# Substitutions in an antibody Fv against a GST N-terminal domain-containing protein

The target is a GST N-terminal domain-containing protein from a Clostridia bacterium, possibly one domain of the full protein.

Target sequence: MLKLYGTTACPSCRRVLEFARKHNIEVEEKDISTDEQSVKEVLEIGGKRQVPLLVDESANISMYESEEIIDYLKQKYVKEDSLLD

Starting Fv: VH: QVQLQESGPGLVKPSETLSLTCTVSGGPIFSNGNDWGWIRQPPGKGLEWIGSIDDSENTYYNPSLKSRVTISVDTSKNQFSLKMNSMTAADTAVYYCARISSMKMLLPPPTQAYWFSYWGQGTLVTVSS VL: QSALTQPPSVSGAPGQRVAISCTGSSAYIGENNKVHWYQQLPRTAPKLLIYGNDIRRSGVPDRFSGSQSGTSASLVITGLQPEDEADYFCQSTQSSTRYAVFGTGTKVTVL

Co-folded model of the target and the binder:
Amino acid sequence: MLKLYGTTACPSCRRVLEFARKHNIEVEEKDISTDEQSVKEVLEIGGKRQVPLLVDESANISMYESEEIIDYLKQKYVKEDSLLD
Amino acid sequence: QVQLQESGPGLVKPSETLSLTCTVSGGPIFSNGNDWGWIRQPPGKGLEWIGSIDDSENTYYNPSLKSRVTISVDTSKNQFSLKMNSMTAADTAVYYCARISSMKMLLPPPTQAYWFSYWGQGTLVTVSS
Amino acid sequence: QSALTQPPSVSGAPGQRVAISCTGSSAYIGENNKVHWYQQLPRTAPKLLIYGNDIRRSGVPDRFSGSQSGTSASLVITGLQPEDEADYFCQSTQSSTRYAVFGTGTKVTVL
């Protein structure tokens, strides 16, 4: 299960979500501006109230930084053929 | 995209203090949860991590250098800095600043991976009388 | 003694496959310790190639790949090209710390 913690006002968060949408990667969005539980989760998992934070439970990892998150998603969740779209 | 540029003197006398500054461009220094670090490379040799600073300004230093090193940040200038006391000829090296990215494991015990995602061009510091 | 050991050099002809090992103890390479790889062209700064064992940075050709097994990691270059002649360094973080440790470095020569 992929989760992305972010806000609607975060350009880096939007870049990750746009990449995921383009490549049909299912991501649960967690909005820390409107959801107190999501704020608690970001602090517990990442250690900072910062976004975007990607959590990949199946791989047992979390990571910050939109550019590196996109690299990760591209190589772990994008099939070779869909990169041509 | 993030760019880093080291600045400071290229020549330092033995026993004096090295002072280097890294100017970050392409975004605010702490906007994306990154840490920032210094690495050096003696001519013809390998890479040595000196230390890093996180977005809460906590500092982490290579134990072999810790007594001589201070890393600080000036967010108003979008810069972070290295000071290294008591320089010797063994400290002659190319000094790099870098952006640090991380990945965390979800399950206990918590562990983290850190890597250097962008590097400055490097600046040679020669220690000579 | 270095925490991460690499062969001092490897070589191959254009088009061939070369592999660079990076070995350490479980404090530096293991299930919860990821390995990252850097290319350093002559007289330039290191450049990140691979992070998290096997994730290529954007813009890195797919002929570069990484893997990790046990207390060893490997960078593989297939279809070796003249521009791949460089020094290559692995790097990890000492377990439960923020202390970065670099490998001893490997010079790749294209014959």

The site is largely acidic and spans helical residues such as E67, E68 and D71, strand residues including N60 to M63, and loop residues such as K48 and E65. Binder residues carry the prefix H: (heavy) or L: (light), target residues carry none, and numbering is sequential along each chain. All structures and binding changes are computational predictions, not observations. Each trial is compared with the reference, the best design up to that point.

## Trial 1: H:L106I

For this binder, H:L106I is predicted to be binding-neutral. In CDR-H3, leucine lies against V55, E57, N60 and I61. Isoleucine gives up V55 and E57 but keeps the backbone hydrogen bonds to N60, which may matter more.

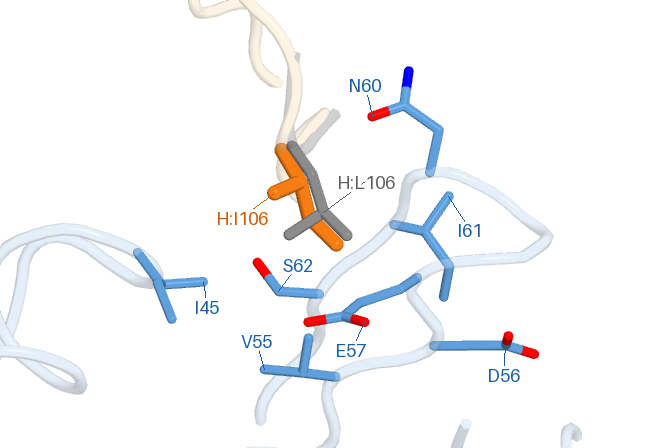
H:L106I near V55, E57, N60 and I61, with the old side chain gray, the new one orange and target residues blue. In every panel, a dashed line is a polar contact in that particular model; the text follows the consensus of the predictions, so the two can differ.

## Trial 2: H:S101N + H:K104M + H:S117A

The predicted change in binding for these CDR-H3 substitutions is a decrease. H:N101 still hydrogen-bonds to E68, which position 117 only grazes in either form. H:M104 keeps the backbone pairing with S62 but loses lysine's contact with G46. Their individual effects are unresolved.

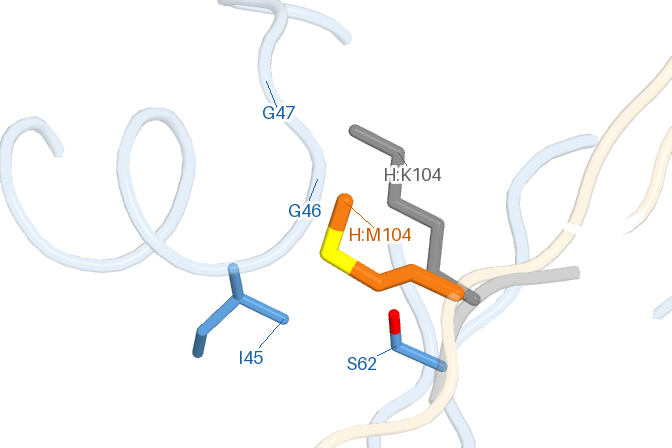
H:K104M beside I45, G46, G47 and S62.

## Trial 3: H:S101N

After H:S101N alone, the modelled binder holds the target more loosely than the reference does. Asparagine retains the hydrogen bond to E68 and adds contacts with Y64 and E65, while H:R99 loses its salt bridge to E67. The larger side chain may fit poorly despite touching more.

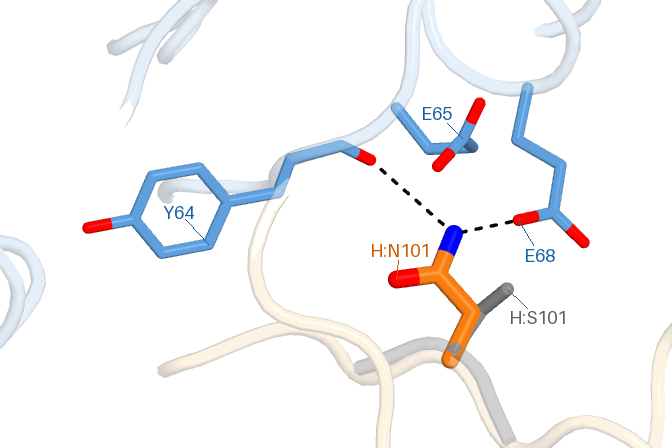
H:S101N with Y64, E65 and E68.

## Trial 4: H:S102N

Were the binder to take on H:S102N, no change in binding would be expected. Both residues only brush M63 and Y64, suggesting that this CDR-H3 side chain contributes little.

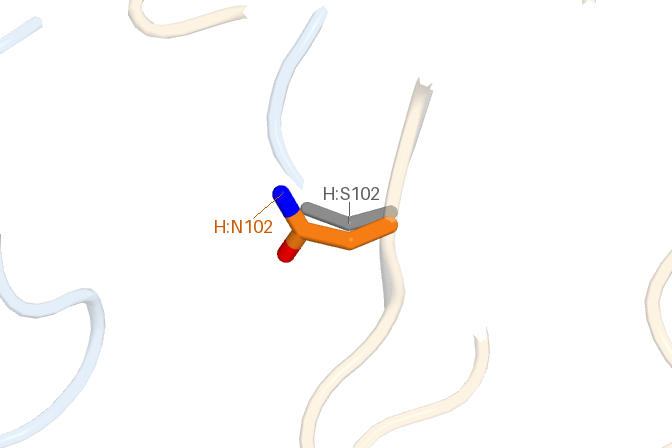
H:S102N, with no target residue near enough to draw.

## Trial 5: H:N34D + H:S102T + H:K104P

All told, this variant is predicted to bind more weakly. In CDR-H1, H:D34 puts a negative charge near E65, where asparagine was neutral. H:T102 remains peripheral. H:P104 still touches G46, but proline has no backbone NH to donate to S62. Charge repulsion and altered backbone pairing are both plausible causes.

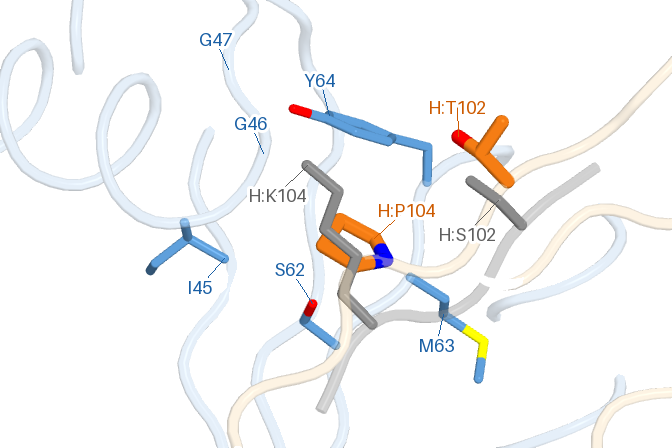
H:K104P and H:S102T near G46, S62, M63 and Y64.

## Trial 6: H:M103I + H:K104L + H:L106I

In the modelled complex, this variant binds less favorably than the reference. H:I103 preserves methionine's contacts with I61 and M63, but H:L104 loses G46 and H:I106 touches only N60. Since H:L106I alone is neutral, the cost may come from the other substitutions or from the combination.

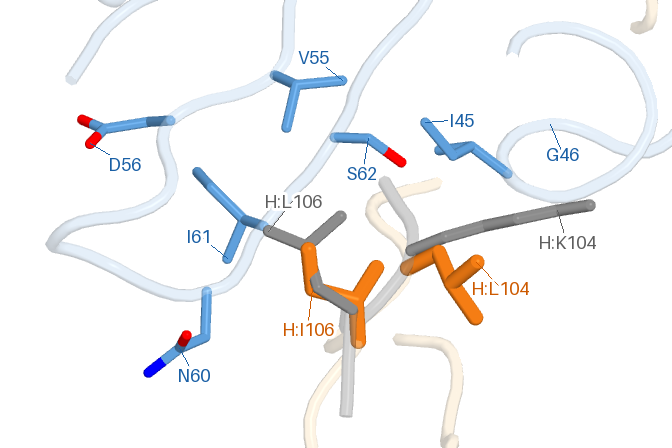
H:L106I and H:K104L near G46, V55, N60, I61 and S62.

## Trial 7: H:N34A + H:L106F

For this binder, H:N34A + H:L106F is computed to be binding-neutral. H:A34, like asparagine, has only marginal contacts. H:F106 trades V55 and E57 for I45 and S62, so the ring seems to relocate the packing without extending it.

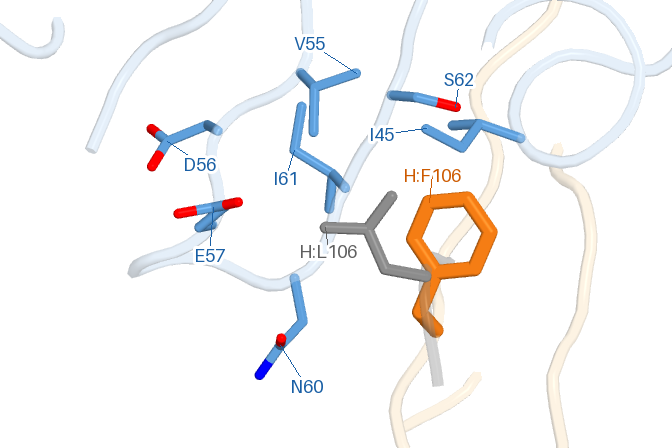
H:L106F among I45, V55, E57, N60, I61 and S62.

## Trial 8: H:K104R + H:M105F

The predicted change for H:K104R + H:M105F is an increase in binding, and both are carried forward. Arginine keeps lysine's contacts and adds a hydrogen bond to the G46 backbone, a suitable partner for its guanidinium group. Phenylalanine, like methionine, rests on hydrophobic I61. Either could supply the gain, which comes despite loss of the salt bridge from H:R99 to E67.

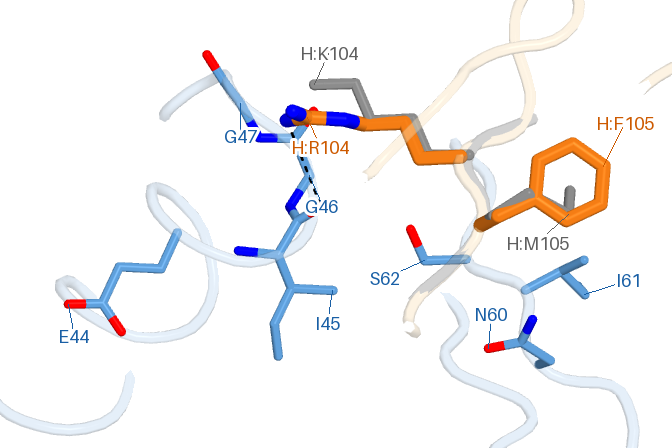
H:K104R and H:M105F beside I45, G46, I61 and S62.

## Trial 9: L:Y51S

After L:Y51S, the binder is predicted to hold the target more tightly, and this variant becomes the reference. The framework tyrosine lies against E68 and hydrogen-bonds to its backbone, whereas serine scarcely reaches it. Elsewhere, H:R99 regains E67, H:S101 bonds to E65, and H:D55 replaces H:D35 as the partner of K48, although CDR-L2 loses hydrogen bonds to D71 and Q75. Removing the ring may let the heavy chain settle more favorably.

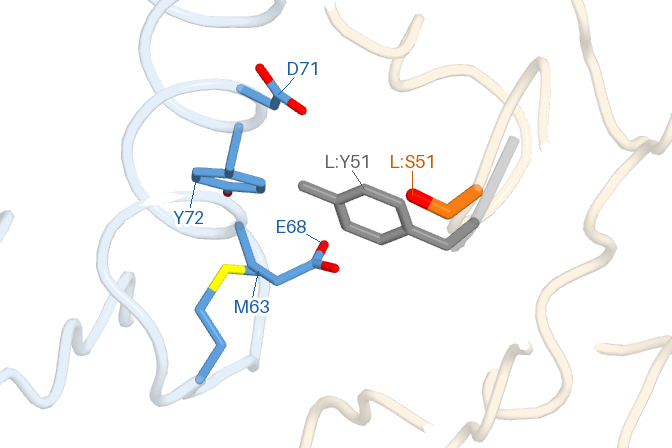
L:Y51S near M63, E68, D71 and Y72.

## Trial 10: H:S101Y

Were the binder to take on H:S101Y, a large loss of binding would be expected. Tyrosine spreads across M63, Y64, E65 and E68 and bonds to the Y64 backbone, but forfeits serine's hydrogen bonds to both glutamates. H:W115 also loses its bond to E68. Together with asparagine, this suggests a polar niche with little room for bulk.

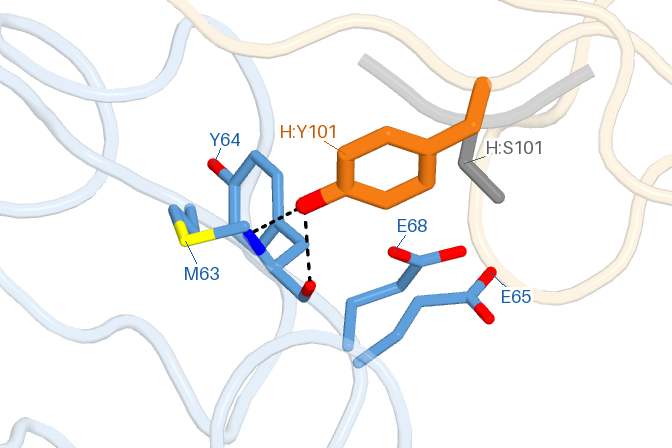
H:S101Y with M63, Y64, E65 and E68.

## Trial 11: H:M103V

All told, the H:M103V variant is predicted to bind far more weakly. Methionine spans I61 and M63, while the shorter, branched valine reaches only M63. Poorer hydrophobic coverage is a likely factor, but the I61 contact also disappears in neutral trial 1, so contacts do not fully explain the drop.

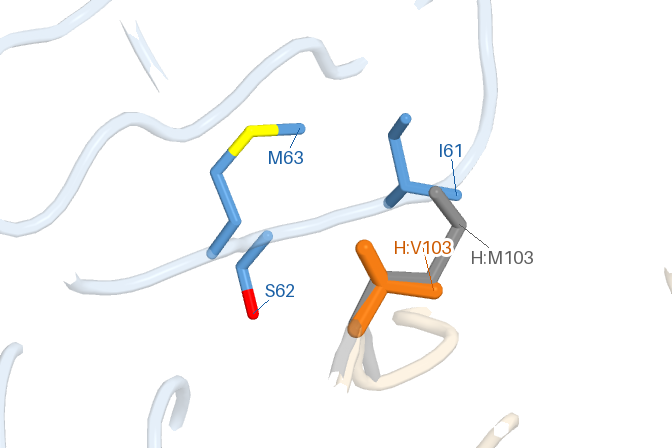
H:M103V beside I61, S62 and M63.

## Trial 12: H:S101N + H:R104G

In the modelled complex, this variant binds less favorably than the reference. H:N101 hydrogen-bonds to E68 but lacks serine's bond to E65, and H:R99 loses E65 too. H:G104 keeps only the backbone pairing with S62, giving up G46. Both changes may contribute.

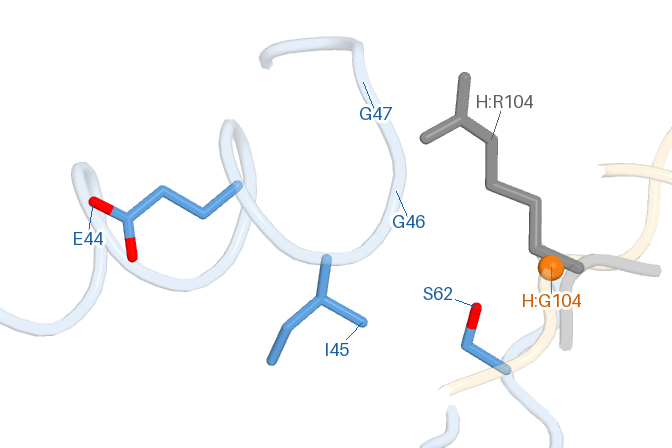
H:R104G near I45, G46, G47 and S62.

## Trial 13: H:R104G

On its own, H:R104G is predicted to hinder binding. The S62 pairing survives, but arginine's packing and hydrogen bond at G46 are gone. The side chain therefore appears useful, although glycine may also make the loop more flexible.

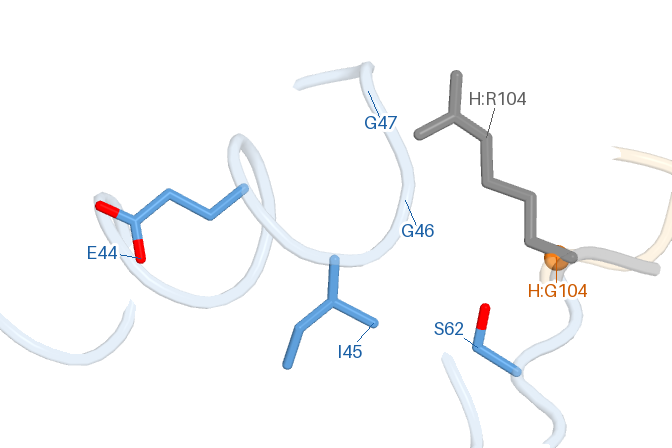
H:R104G alongside E44, I45, G46 and S62.

## Trial 14: H:L107D

The computed change in binding for H:L107D is essentially nil. Leucine and aspartate both touch N60 and bond to it through their own backbone, which may explain why such different CDR-H3 side chains are tolerated.

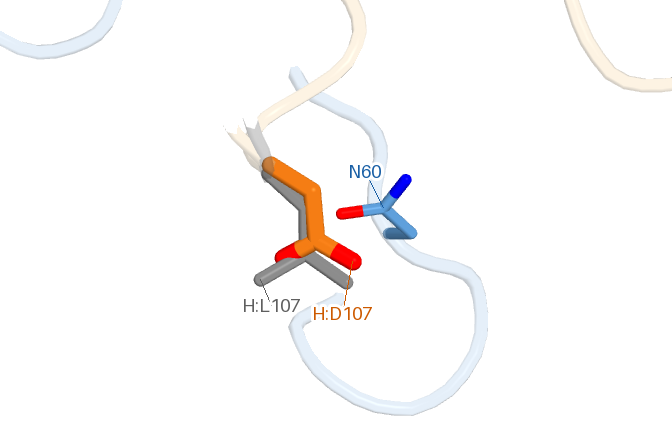
H:L107D next to N60.

## Trial 15: H:L107K + L:S51Y + L:Y99R

After these substitutions, the modelled binder holds the target more loosely than the reference does. H:K107 preserves the N60 contacts, and position 99 in CDR-L3 has no stable target contact before or after. L:Y51 returns to E68 and lies against D71, while the salt bridges from H:D55 to K48 and H:R99 to E67 disappear. This mirrors trial 9, making tyrosine the likeliest cause.

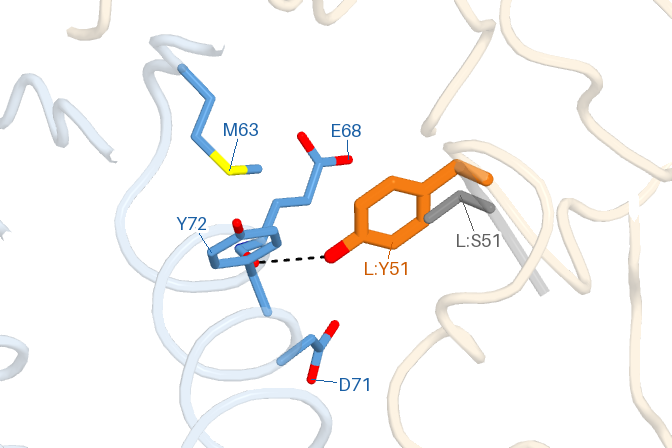
L:S51Y near M63, E68, D71 and Y72.

## Trial 16: L:S58N

Were the binder to take on L:S58N, predicted binding would stay about the same. This CDR-L2 position goes from grazing D71 to forming a backbone hydrogen bond with it. Serine makes that bond in other variants, so asparagine seems to offer nothing distinctive.

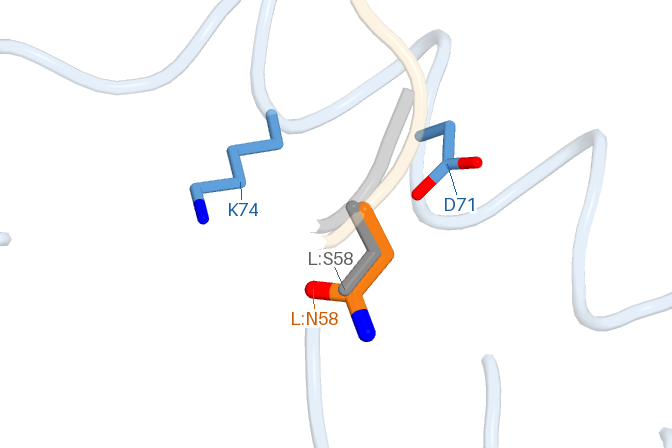
L:S58N beside D71 and K74.

## Trial 17: H:S56D + H:L106F + H:L107K

All told, this variant is predicted to bind more strongly, and all its substitutions are kept. Position 56 in CDR-H2 makes no lasting contact as either residue, and H:K107 maintains the N60 interactions. H:F106 adds I45 and S62 while retaining V55 and E57, unlike in trial 7. This broader packing could explain the gain, but no substitution is isolated.

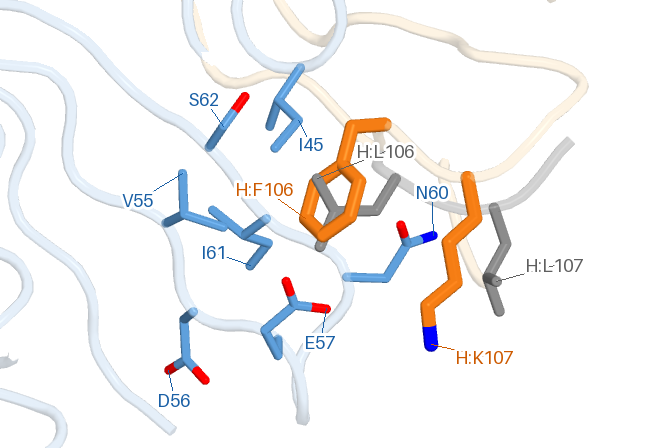
H:L106F and H:L107K near I45, V55, E57, N60, I61 and S62.

## Final design

The best design overall is that of trial 17, carrying H:S56D + H:K104R + H:M105F + H:L106F + H:L107K + L:Y51S. It is predicted to bind far better than the starting Fv, with a confidently modelled interface.

Final Fv: VH: QVQLQESGPGLVKPSETLSLTCTVSGGPIFSNGNDWGWIRQPPGKGLEWIGSIDDDENTYYNPSLKSRVTISVDTSKNQFSLKMNSMTAADTAVYYCARISSMRFFKPPPTQAYWFSYWGQGTLVTVSS VL: QSALTQPPSVSGAPGQRVAISCTGSSAYIGENNKVHWYQQLPRTAPKLLISGNDIRRSGVPDRFSGSQSGTSASLVITGLQPEDEADYFCQSTQSSTRYAVFGTGTKVTVL

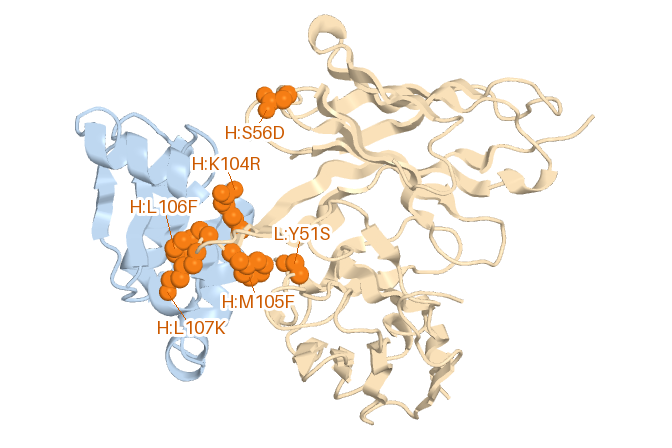
The final complex, with the target pale blue, the binder pale orange and side chains that differ from the start as orange spheres.

## What the target wants from a binder

The predictions favor a CDR-H3 that pairs its backbone with N60 and S62 and covers the surface around I61. That calls for a long hydrophobic residue such as methionine at H:103, and arginine at H:104 reaching the backbone around I45 and G46. Phenylalanines suit H:105 and H:106, though their benefit appears only in combinations. Positions H:102, H:107 and L:58 look more permissive.

At the acidic helix, the predictions favor a small hydrogen-bonding serine at H:101 and a small residue at L:51. Complementary charges complete the final interface: H:R99 with E65 and E67, L:R57 with E68 and D71, H:D55 with K48, and L:D54 with K76.

The changes to avoid are added bulk at H:101, tyrosine at L:51, valine at H:103 and glycine at H:104. Aspartate at H:34, and proline or a hydrophobic residue at H:104, are suspect but tested only alongside other substitutions. More contacts alone do not ensure better predicted binding.